# A nanobody against bacterial ribosomal protein bS6

A lone phenylalanine sits on a β-strand in the binding site of bS6, a protein of the bacterial small ribosomal subunit. Around it lie helices and loops rich in glutamate. All complex structures described here are predictions, and each effect on binding is computed from them rather than measured.

Target sequence: MRRYETIFIVRPNIAEDEIEAITGKATATIEGDGGIIFRINNWGLKKLAYLIKKESQGYYVYVDYAGVPASVAEIERIFRIDDRVLKYLTVKLSDSCDPEKVKEQLANAEPEAVPDDENIEDEESETANEE

Starting nanobody: QVQLVETGGGLVQAGGSLRLSCAASGSTLNIAVYGWFRQAPGKEREFVATIVKYGDETYYADSVKGRFTISRDNGKNMVYLQMHSLKPEDTAIYYCAADSQYYAGRFDYFAYWGQGTQVTVSS

A model of the two together, with the target as the first chain:
């Protein structure tokens, strides 16, 4: 399996059961294809650097996982067609992932880092369809 | 700012059952994981169970597997610990915890804590 990070941004007025459905579908797709979820960060409601689908804020979710390219394609397809998803980005971290080694690294890491200062993936302008 | 308030503690006979509840308030959309922890007199606080807020992943300490069930109701911002087959060694203050980060299989990093609720199991 390969190692990926996916960030997705949802509309700011989303209900808890709606974000549960979006996030749950993504994690279920990854795990259903034999993938492993390592981390989920709910970075919360953030002001956007520019408007996306007429929204000035968005709710950010970060997922770090081992998976197959087919899972990435499917979760991005789901995000693309969901009007509640403002933007998504997946980065491949490595071509090969040993899940047990990653879990050992995460178990031994210092837990002091708070990744809500890690907003470097939001610089792209919106070029997709306006709804 | 997440606030957590536990309820449902009390005195119960060995072999009995008890259900703990935890109400979350504040920035609840920021929560990625809930947990239950406990601390017996003279001991360090220990992990009991965790559940992701959005998904099906749960973890249990070996000492409670098969007896305790963690669950949540995101519509009400509630998390629960259903306890069955209680033993005197389950006697502790039980704490609800939450964090904005979920790390699979890790339990030592939770930022938000309730004040705790006492569970006493008599023999």
């Amino acid at each position: 399996m390969r190692r990926y990070e996916t960030i997705f941004i949802v509309r700011p007025n989303i209900a808890e059961d709606e974000i549960e459905a979006i996030t749950g579908k993504a994690t279920a797709t990854i795990e259903g294809d034999g993938g492993i979820i390592f981390r989920i960060n709910n970075w919360g409601l953030k002001k956007l650097a520019y408007l996306i689908k007429k929204e000035s804020q968005g709710y950010y979710v970060y997922v770090d996982y081992a998976g197959v390219p087919a899972s990435v394609a499917e979760i991005e397809r789901i995000f693309r067609i969901d009007d509640r998803v403002l933007k998504y980005l997946t980065v491949k971290l490595s071509d090969s992932c040993d899940p047990e080694k990653v879990k050992e690294q995460l178990a031994n890491a210092e837990p002091e880092a708070v990744p809500d200062d890690e907003n470097i993936e939001d610089e792209e302008s919106e070029t997709a369809n306006e709804e | 700012q997440v606030q957590l308030v536990e309820t449902g503690g009390g005195l119960v006979q060995a072999g009995g059952s008890l259900r703990l509840s935890c109400a979350a308030s504040g920035s609840t959309l920021n929560i990625a994981v809930y947990g239950w922890f406990r601390q017996a007199p003279g001991k360090e606080r220990e992990f009991v169970a965790t559940i992701v807020k959005y998904g099906d992943e749960t973890y249990y300490a070996d000492s409670v597997k098969g007896r305790f069930t963690i669950s949540r109701d995101n519509g009400k911002n509630m998390v629960y610990l259903q306890m069955h087959s209680l033993k005197p060694e389950d006697t502790a203050i039980y704490y609800c915890a939450a964090d904005s980060q979920y790390y699979a299989g890790r339990f030592d990093y939770f930022a938000y804590w309730g004040q705790g609720t006492q569970v006493t199991v008599s023999s």

Residues are numbered sequentially along each chain, without an antibody scheme. Initially, the binder's CDR3 runs along the target strand from that phenylalanine, F38, to N42, while CDR1 and CDR2 meet the helix bearing target E16 and E20. Each step mutates the current lead, the best design so far.

## Step 1: Y102W

Binder Y102 in CDR3 rests against target I40 and pairs with its backbone. With tryptophan here, predicted binding is weaker, and the starting design remains the current lead.

W102 keeps the backbone bond and spreads onto target I37 and R39, while binder R106 loses its hydrogen bond to target L106. The larger ring may displace the rest of the loop.

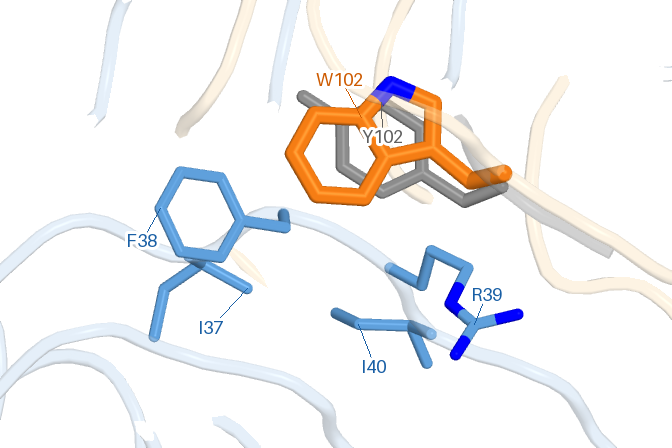
Y102W beside target I37, F38, R39 and I40, with the old side chain gray, the new one orange and target residues blue. Here and below, any dashes link polar atoms that lie close in one sampled model; a bond that most other predictions lack is treated as absent in the text.

## Step 2: L29F

In CDR1, binder L29 lies against target E16 and Y59. The phenylalanine variant ranks about the same and is not kept.

F29 additionally reaches target I19 and E20, and binder K53 switches its salt bridge from target E16 to E20. The extra bulk seems to redistribute contacts without net benefit.

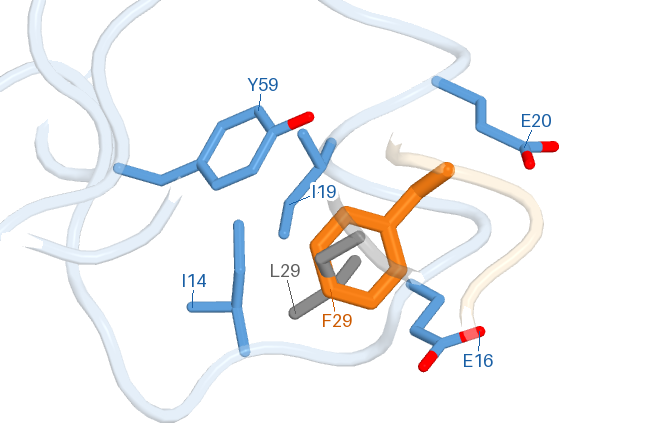
L29F with target I14, E16, I19, E20 and Y59.

## Step 3: D56S

Binder D56 in CDR2 has no lasting contact with the target. The serine variant is expected to be a stronger binder and becomes the current lead.

S56 hydrogen-bonds to target E31 through its backbone and side chain. An aspartate would tend to repel that glutamate, so a small, neutral hydrogen-bond donor probably lets the loop settle closer.

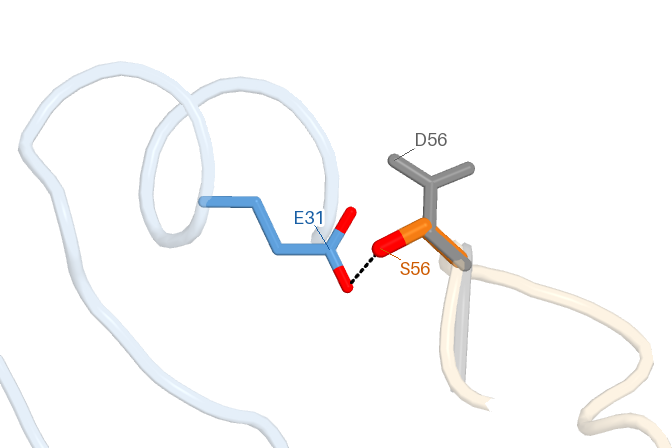
D56S near target E31, with the old binder laid onto the new pose.

## Step 4: L29R/V52P

Binder L29 now touches target E16, I19 and Y59, while V52 in CDR2 only grazes target I40. Computed binding goes up with the pair, and both mutations are carried forward.

R29 stays against target E16 and Y59 and hydrogen-bonds to the backbone of P12 and I14. Binder P52 makes no regular contact. Arginine plausibly suits this spot because its stem can pack while its tip reaches loop carbonyls, but proline may also help by stiffening CDR2. Their effects cannot be separated.

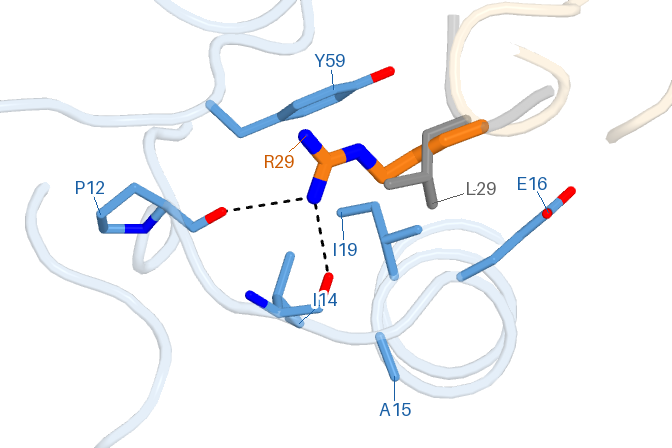
L29R among target P12, I14, E16, I19 and Y59.

## Step 5: T28F/Y54R

Binder T28 in CDR1 hydrogen-bonds to target E16, and Y54 in CDR2 covers target E20, T23, T27 and I40. The double mutant ranks far worse and is dropped.

F28 bonds to target E16 only through its backbone. Binder R54 forms a salt bridge with target E20 but leaves I40, and binder N77 loses its bond to E16. Weakened hydrogen bonding around that glutamate may outweigh the new charge pair, though either mutation could be responsible.

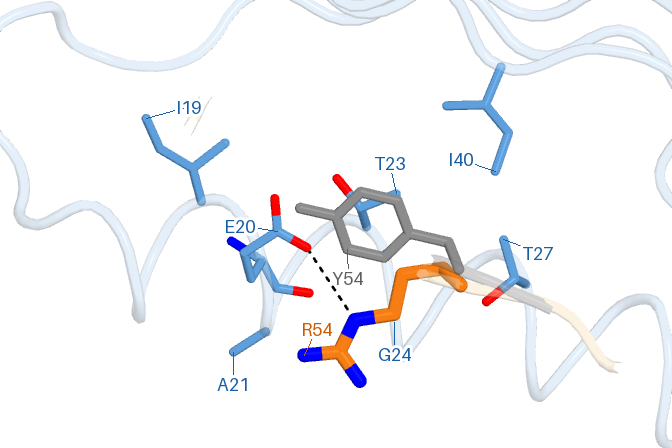
Y54R with target E20, T23, G24, T27 and I40.

## Step 6: A104V

Binder A104 in CDR3 pairs with the backbone of target F38 and nestles against F38 and K103. Valine makes the design less likely to bind, by the model, so alanine stays.

V104 has the same partners, so the contacts do not explain the loss. A branched side chain may fit awkwardly this close to the strand.

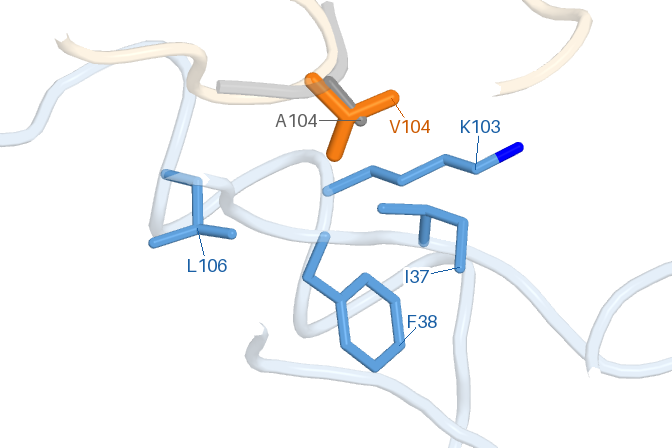
A104V beside target I37, F38, K103 and L106.

## Step 7: Y109R

Further along CDR3, binder Y109 leans on target P111. Arginine leaves predicted binding essentially unchanged, and the current lead stands.

R109 retains that contact and adds a salt bridge to target E110. A charge pair on a loop may barely repay the cost of shedding water.

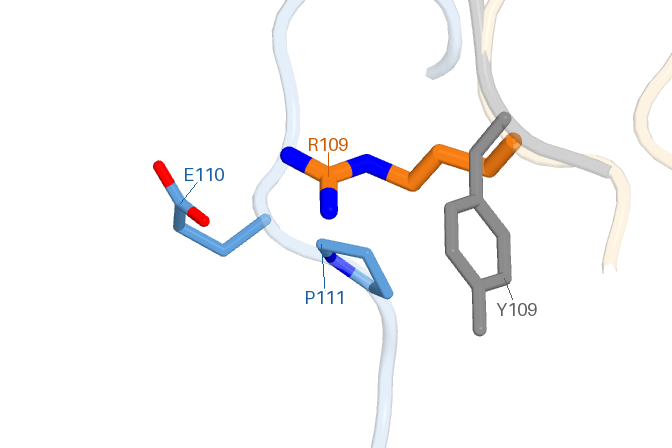
Y109R next to target E110 and P111.

## Step 8: G55H/R106K

Binder G55 in CDR2 only brushes target T27 and E31. In CDR3, R106 contacts target A107 and P111 and hydrogen-bonds to the backbone of A109. Predicted binding is stronger with both mutations, and they enter the current lead.

H55 lies against target T27, E31 and I37, and neighboring binder Y54 gains hydrogen bonds to target T27 and N42. Binder K106 keeps the arginine's partners and adds a bond to the backbone of target A107. Filling space beside the helix and placing an amine among loop carbonyls could each contribute, but neither mutation is tested alone.

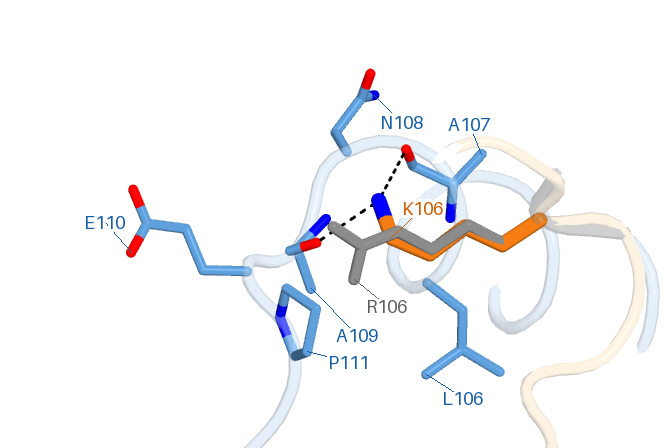
R106K with target residues L106 through P111.

## Step 9: H55R/E57P

Binder H55 touches target T27, E31 and I37, and nearby E57 in CDR2 forms a salt bridge with target K103. Computed binding goes down sharply, and the pair is discarded.

R55 moves toward target A28, with a backbone bond to T27, while binder P57 cannot replace the salt bridge. Binder S56 loses its backbone bond to target E31, and binder Y59 its bond to target K103. The disturbance appears to spread across CDR2, from either position or both.

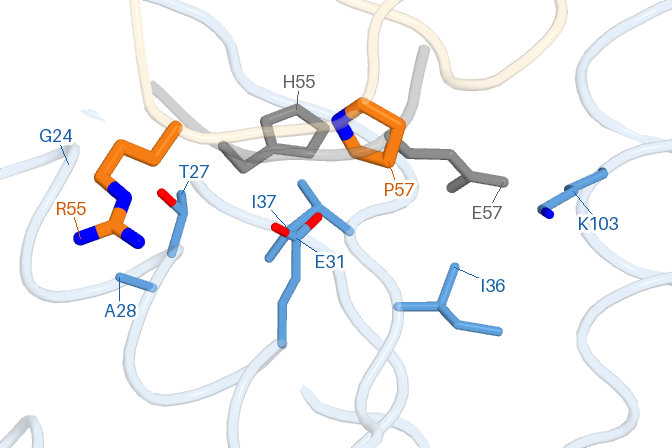
H55R/E57P with target T27, A28, E31, I37 and K103.

## Step 10: Y102W/A104G

Binder Y102 now lies along target I37 through I40, and binder A104 meets target F38 and K103. This variant is expected to be a much weaker binder and is not adopted.

The backbone pairing survives, but W102 no longer packs against target I40, and G104 loses the alanine's packing. Since Y102W alone costs less in step 1, glycine probably adds to the penalty by removing a methyl group and loosening the loop, although the parent designs differ.

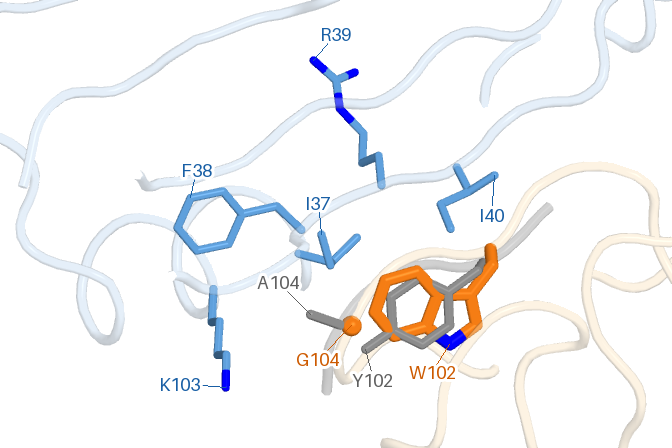
Y102W/A104G beside target I37, F38, R39, I40 and K103.

## Step 11: Y54S/S56P

In CDR2, Y54 covers target E20, T23 and I40 and bonds to T27 and N42, while binder S56 bonds to target E31. By the model, the double mutant is far less likely to bind, so the current lead holds.

S54 retains only target T23 and T27, and binder P56 scarcely reaches target E31. Proline has neither a hydroxyl nor a backbone NH to offer the glutamate, a likely cost, though losing the ring may also matter.

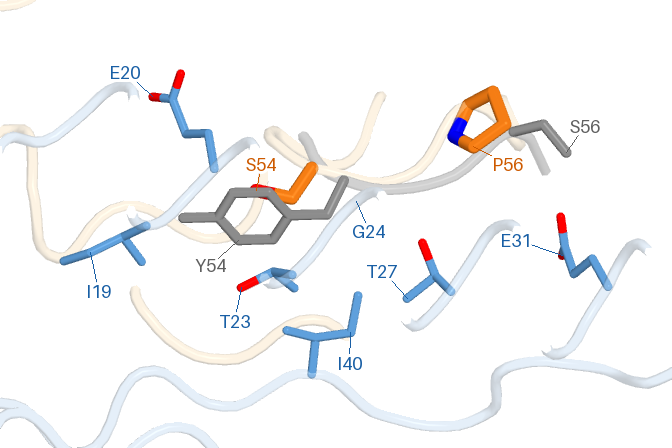
Y54S/S56P with target E20, T23, T27, E31 and I40.

## Step 12: A32N/E57W

Binder A32 in CDR1 lightly touches target I40 and N42, and binder E57 pairs with target K103. The variant ranks far worse and is set aside.

Neither new residue can be placed reliably, so contacts offer no explanation. Crowding at position 32 and loss of the charge at 57 are both possibilities.

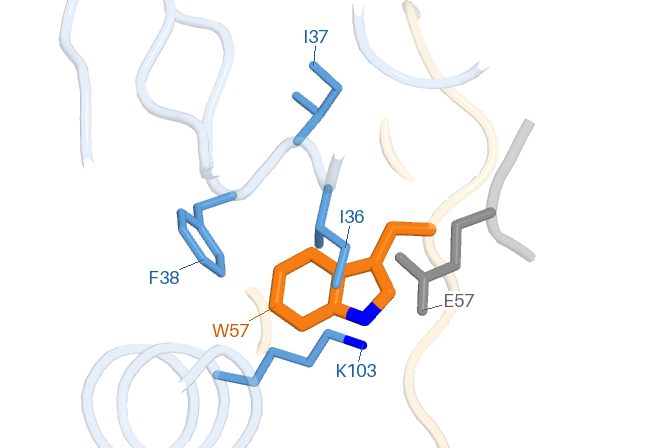
E57W with target I36, I37, F38 and K103.

## Step 13: Y54T

Binder Y54, which spans from target E20 and T23 on the helix to I40 and N42 on the strand, is now mutated alone. Computed binding stays about level, and the current lead keeps tyrosine.

T54 preserves packing against target E20 and T23 and the backbone bond to T27, while binder H55 takes over the contact with target I40. The ring thus seems dispensable, which casts suspicion on S56P in step 11, although serine may pack less well than threonine.

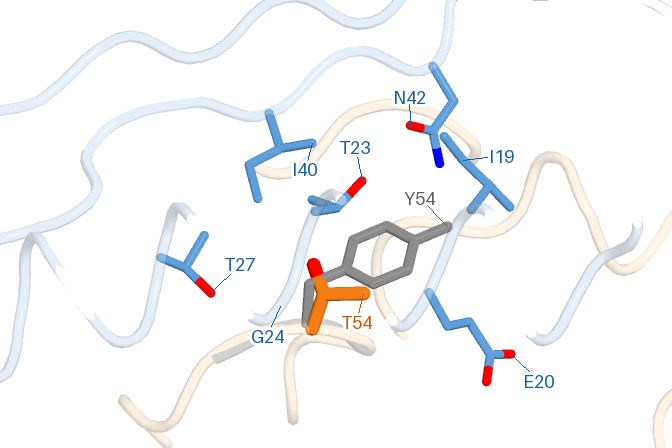
Y54T among target E20, T23, T27, I40 and N42.

## Step 14: S56G/S100I

Binder S56 hydrogen-bonds to target E31, and S100 in CDR3 pairs with the backbone of target N42. Predicted binding is much weaker, and both serines stay.

I100 maintains the pairing and touches target V114. Binder G56 lets go of target E31, and binder Y54 loses its bonds to target T27 and N42. Together with step 3, this suggests that S56 anchors CDR2, though isoleucine may share the blame.

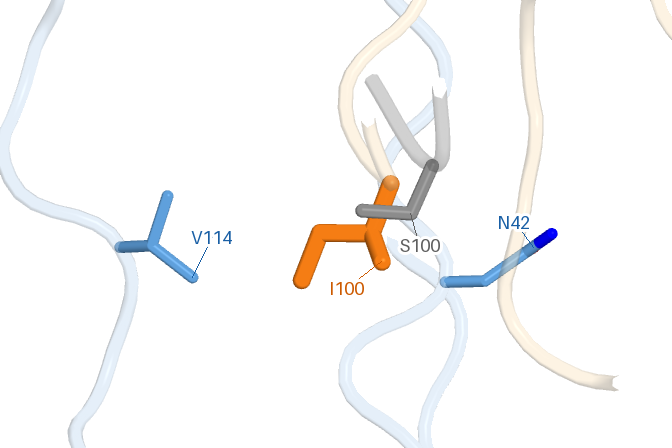
S100I with target N42 and V114.

## Step 15: N30K

Binder N30 in CDR1 hydrogen-bonds to target Y59 and, through its backbone, to target N42. With lysine the design ranks much as before, and the mutation is not retained.

K30 keeps the backbone bond but trades target Y59 for a salt bridge with D116. One polar interaction apparently offsets the other.

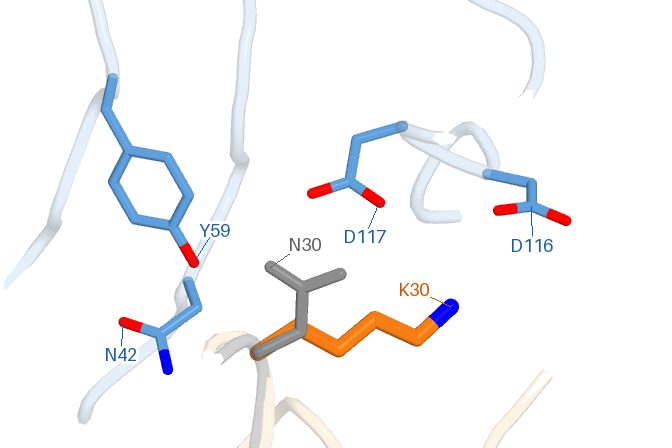
N30K near target N42, Y59, D116 and D117.

## Step 16: K53R

Binder K53 in CDR2 forms a salt bridge with target E16. The arginine variant is about equally likely to bind, by the model, so lysine remains.

R53 bridges target E16 and E20, but binder I31 loses its backbone bond to target N42, and binder Y103 leaves target L106. These gains and losses may cancel.

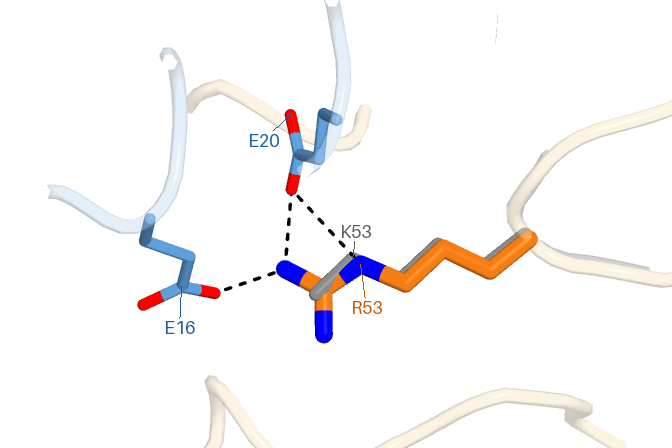
K53R with target E16 and E20.

## Step 17: R29D/Y103D

Binder R29 bonds to the backbone of target P12 and I14. In CDR3, Y103 lies against target R39, L106 and P111 and bonds to the backbone of E112. Computed binding goes down steeply, leaving the current lead in place.

D29 loses the bonds to the target loop, since a carboxylate cannot donate to carbonyls, and brings negative charge beside target E16. Binder D103 touches only target R39. Repulsion and lost packing probably both contribute, in unknown shares.

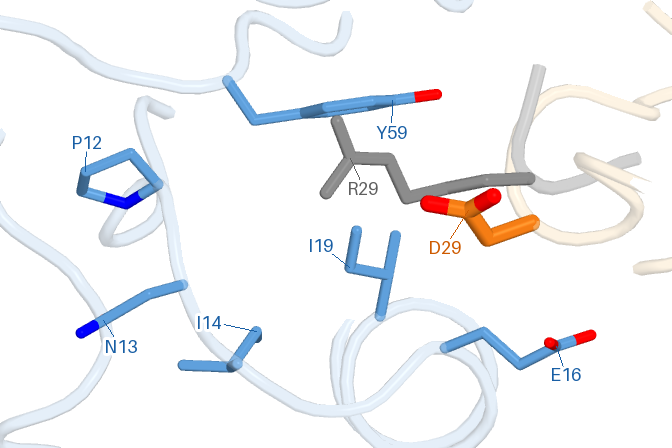
R29D among target P12, I14, E16, I19 and Y59.

## The final design

The best design carries L29R/V52P/G55H/D56S/R106K, from steps 3, 4 and 8. It ranks far better than the start, and its interface is predicted with confidence.

Final sequence: QVQLVETGGGLVQAGGSLRLSCAASGSTRNIAVYGWFRQAPGKEREFVATIPKYHSETYYADSVKGRFTISRDNGKNMVYLQMHSLKPEDTAIYYCAADSQYYAGKFDYFAYWGQGTQVTVSS

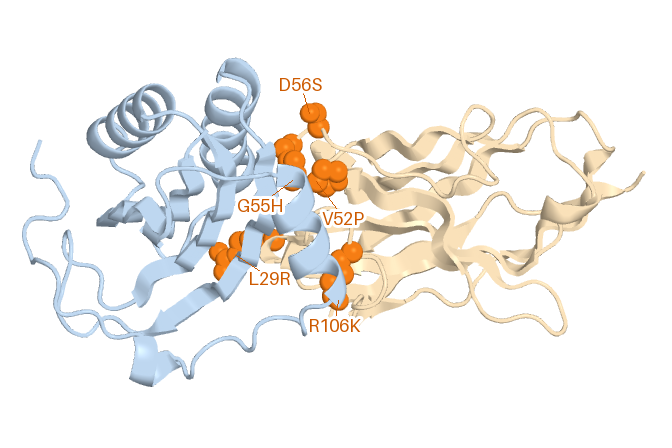
The whole final complex, with the target pale blue, the binder pale orange and side chains that differ from the start as orange spheres.

## What bS6 wants from a binder

The predictions favor a CDR3 whose backbone pairs, at positions 100, 102 and 104, with target N42, I40 and F38. Tyrosine is preferred to tryptophan at binder 102, and alanine to valine, and probably glycine, at 104. In the best design, binder Y103 and K106 supply packing and hydrogen-bond donors to the nearby target helix and loop.

In CDR2, the clearest preference is for serine at 56, facing target E31. Binder P52, H55 and an acidic 57 opposite target K103 are supported only by paired mutations, as is R29 in CDR1, which reaches the target's backbone carbonyls. Binder position 53 accepts lysine or arginine, and 54 accepts tyrosine or threonine.

The predictions disfavor designs that put aspartate beside the target's glutamates, remove the donors at binder 56 or strip packing from CDR3. New salt bridges from binder 30, 53 or 109 bring no clear computed gain, so close fit and well-placed hydrogen bonds appear to count for more than added charge pairs.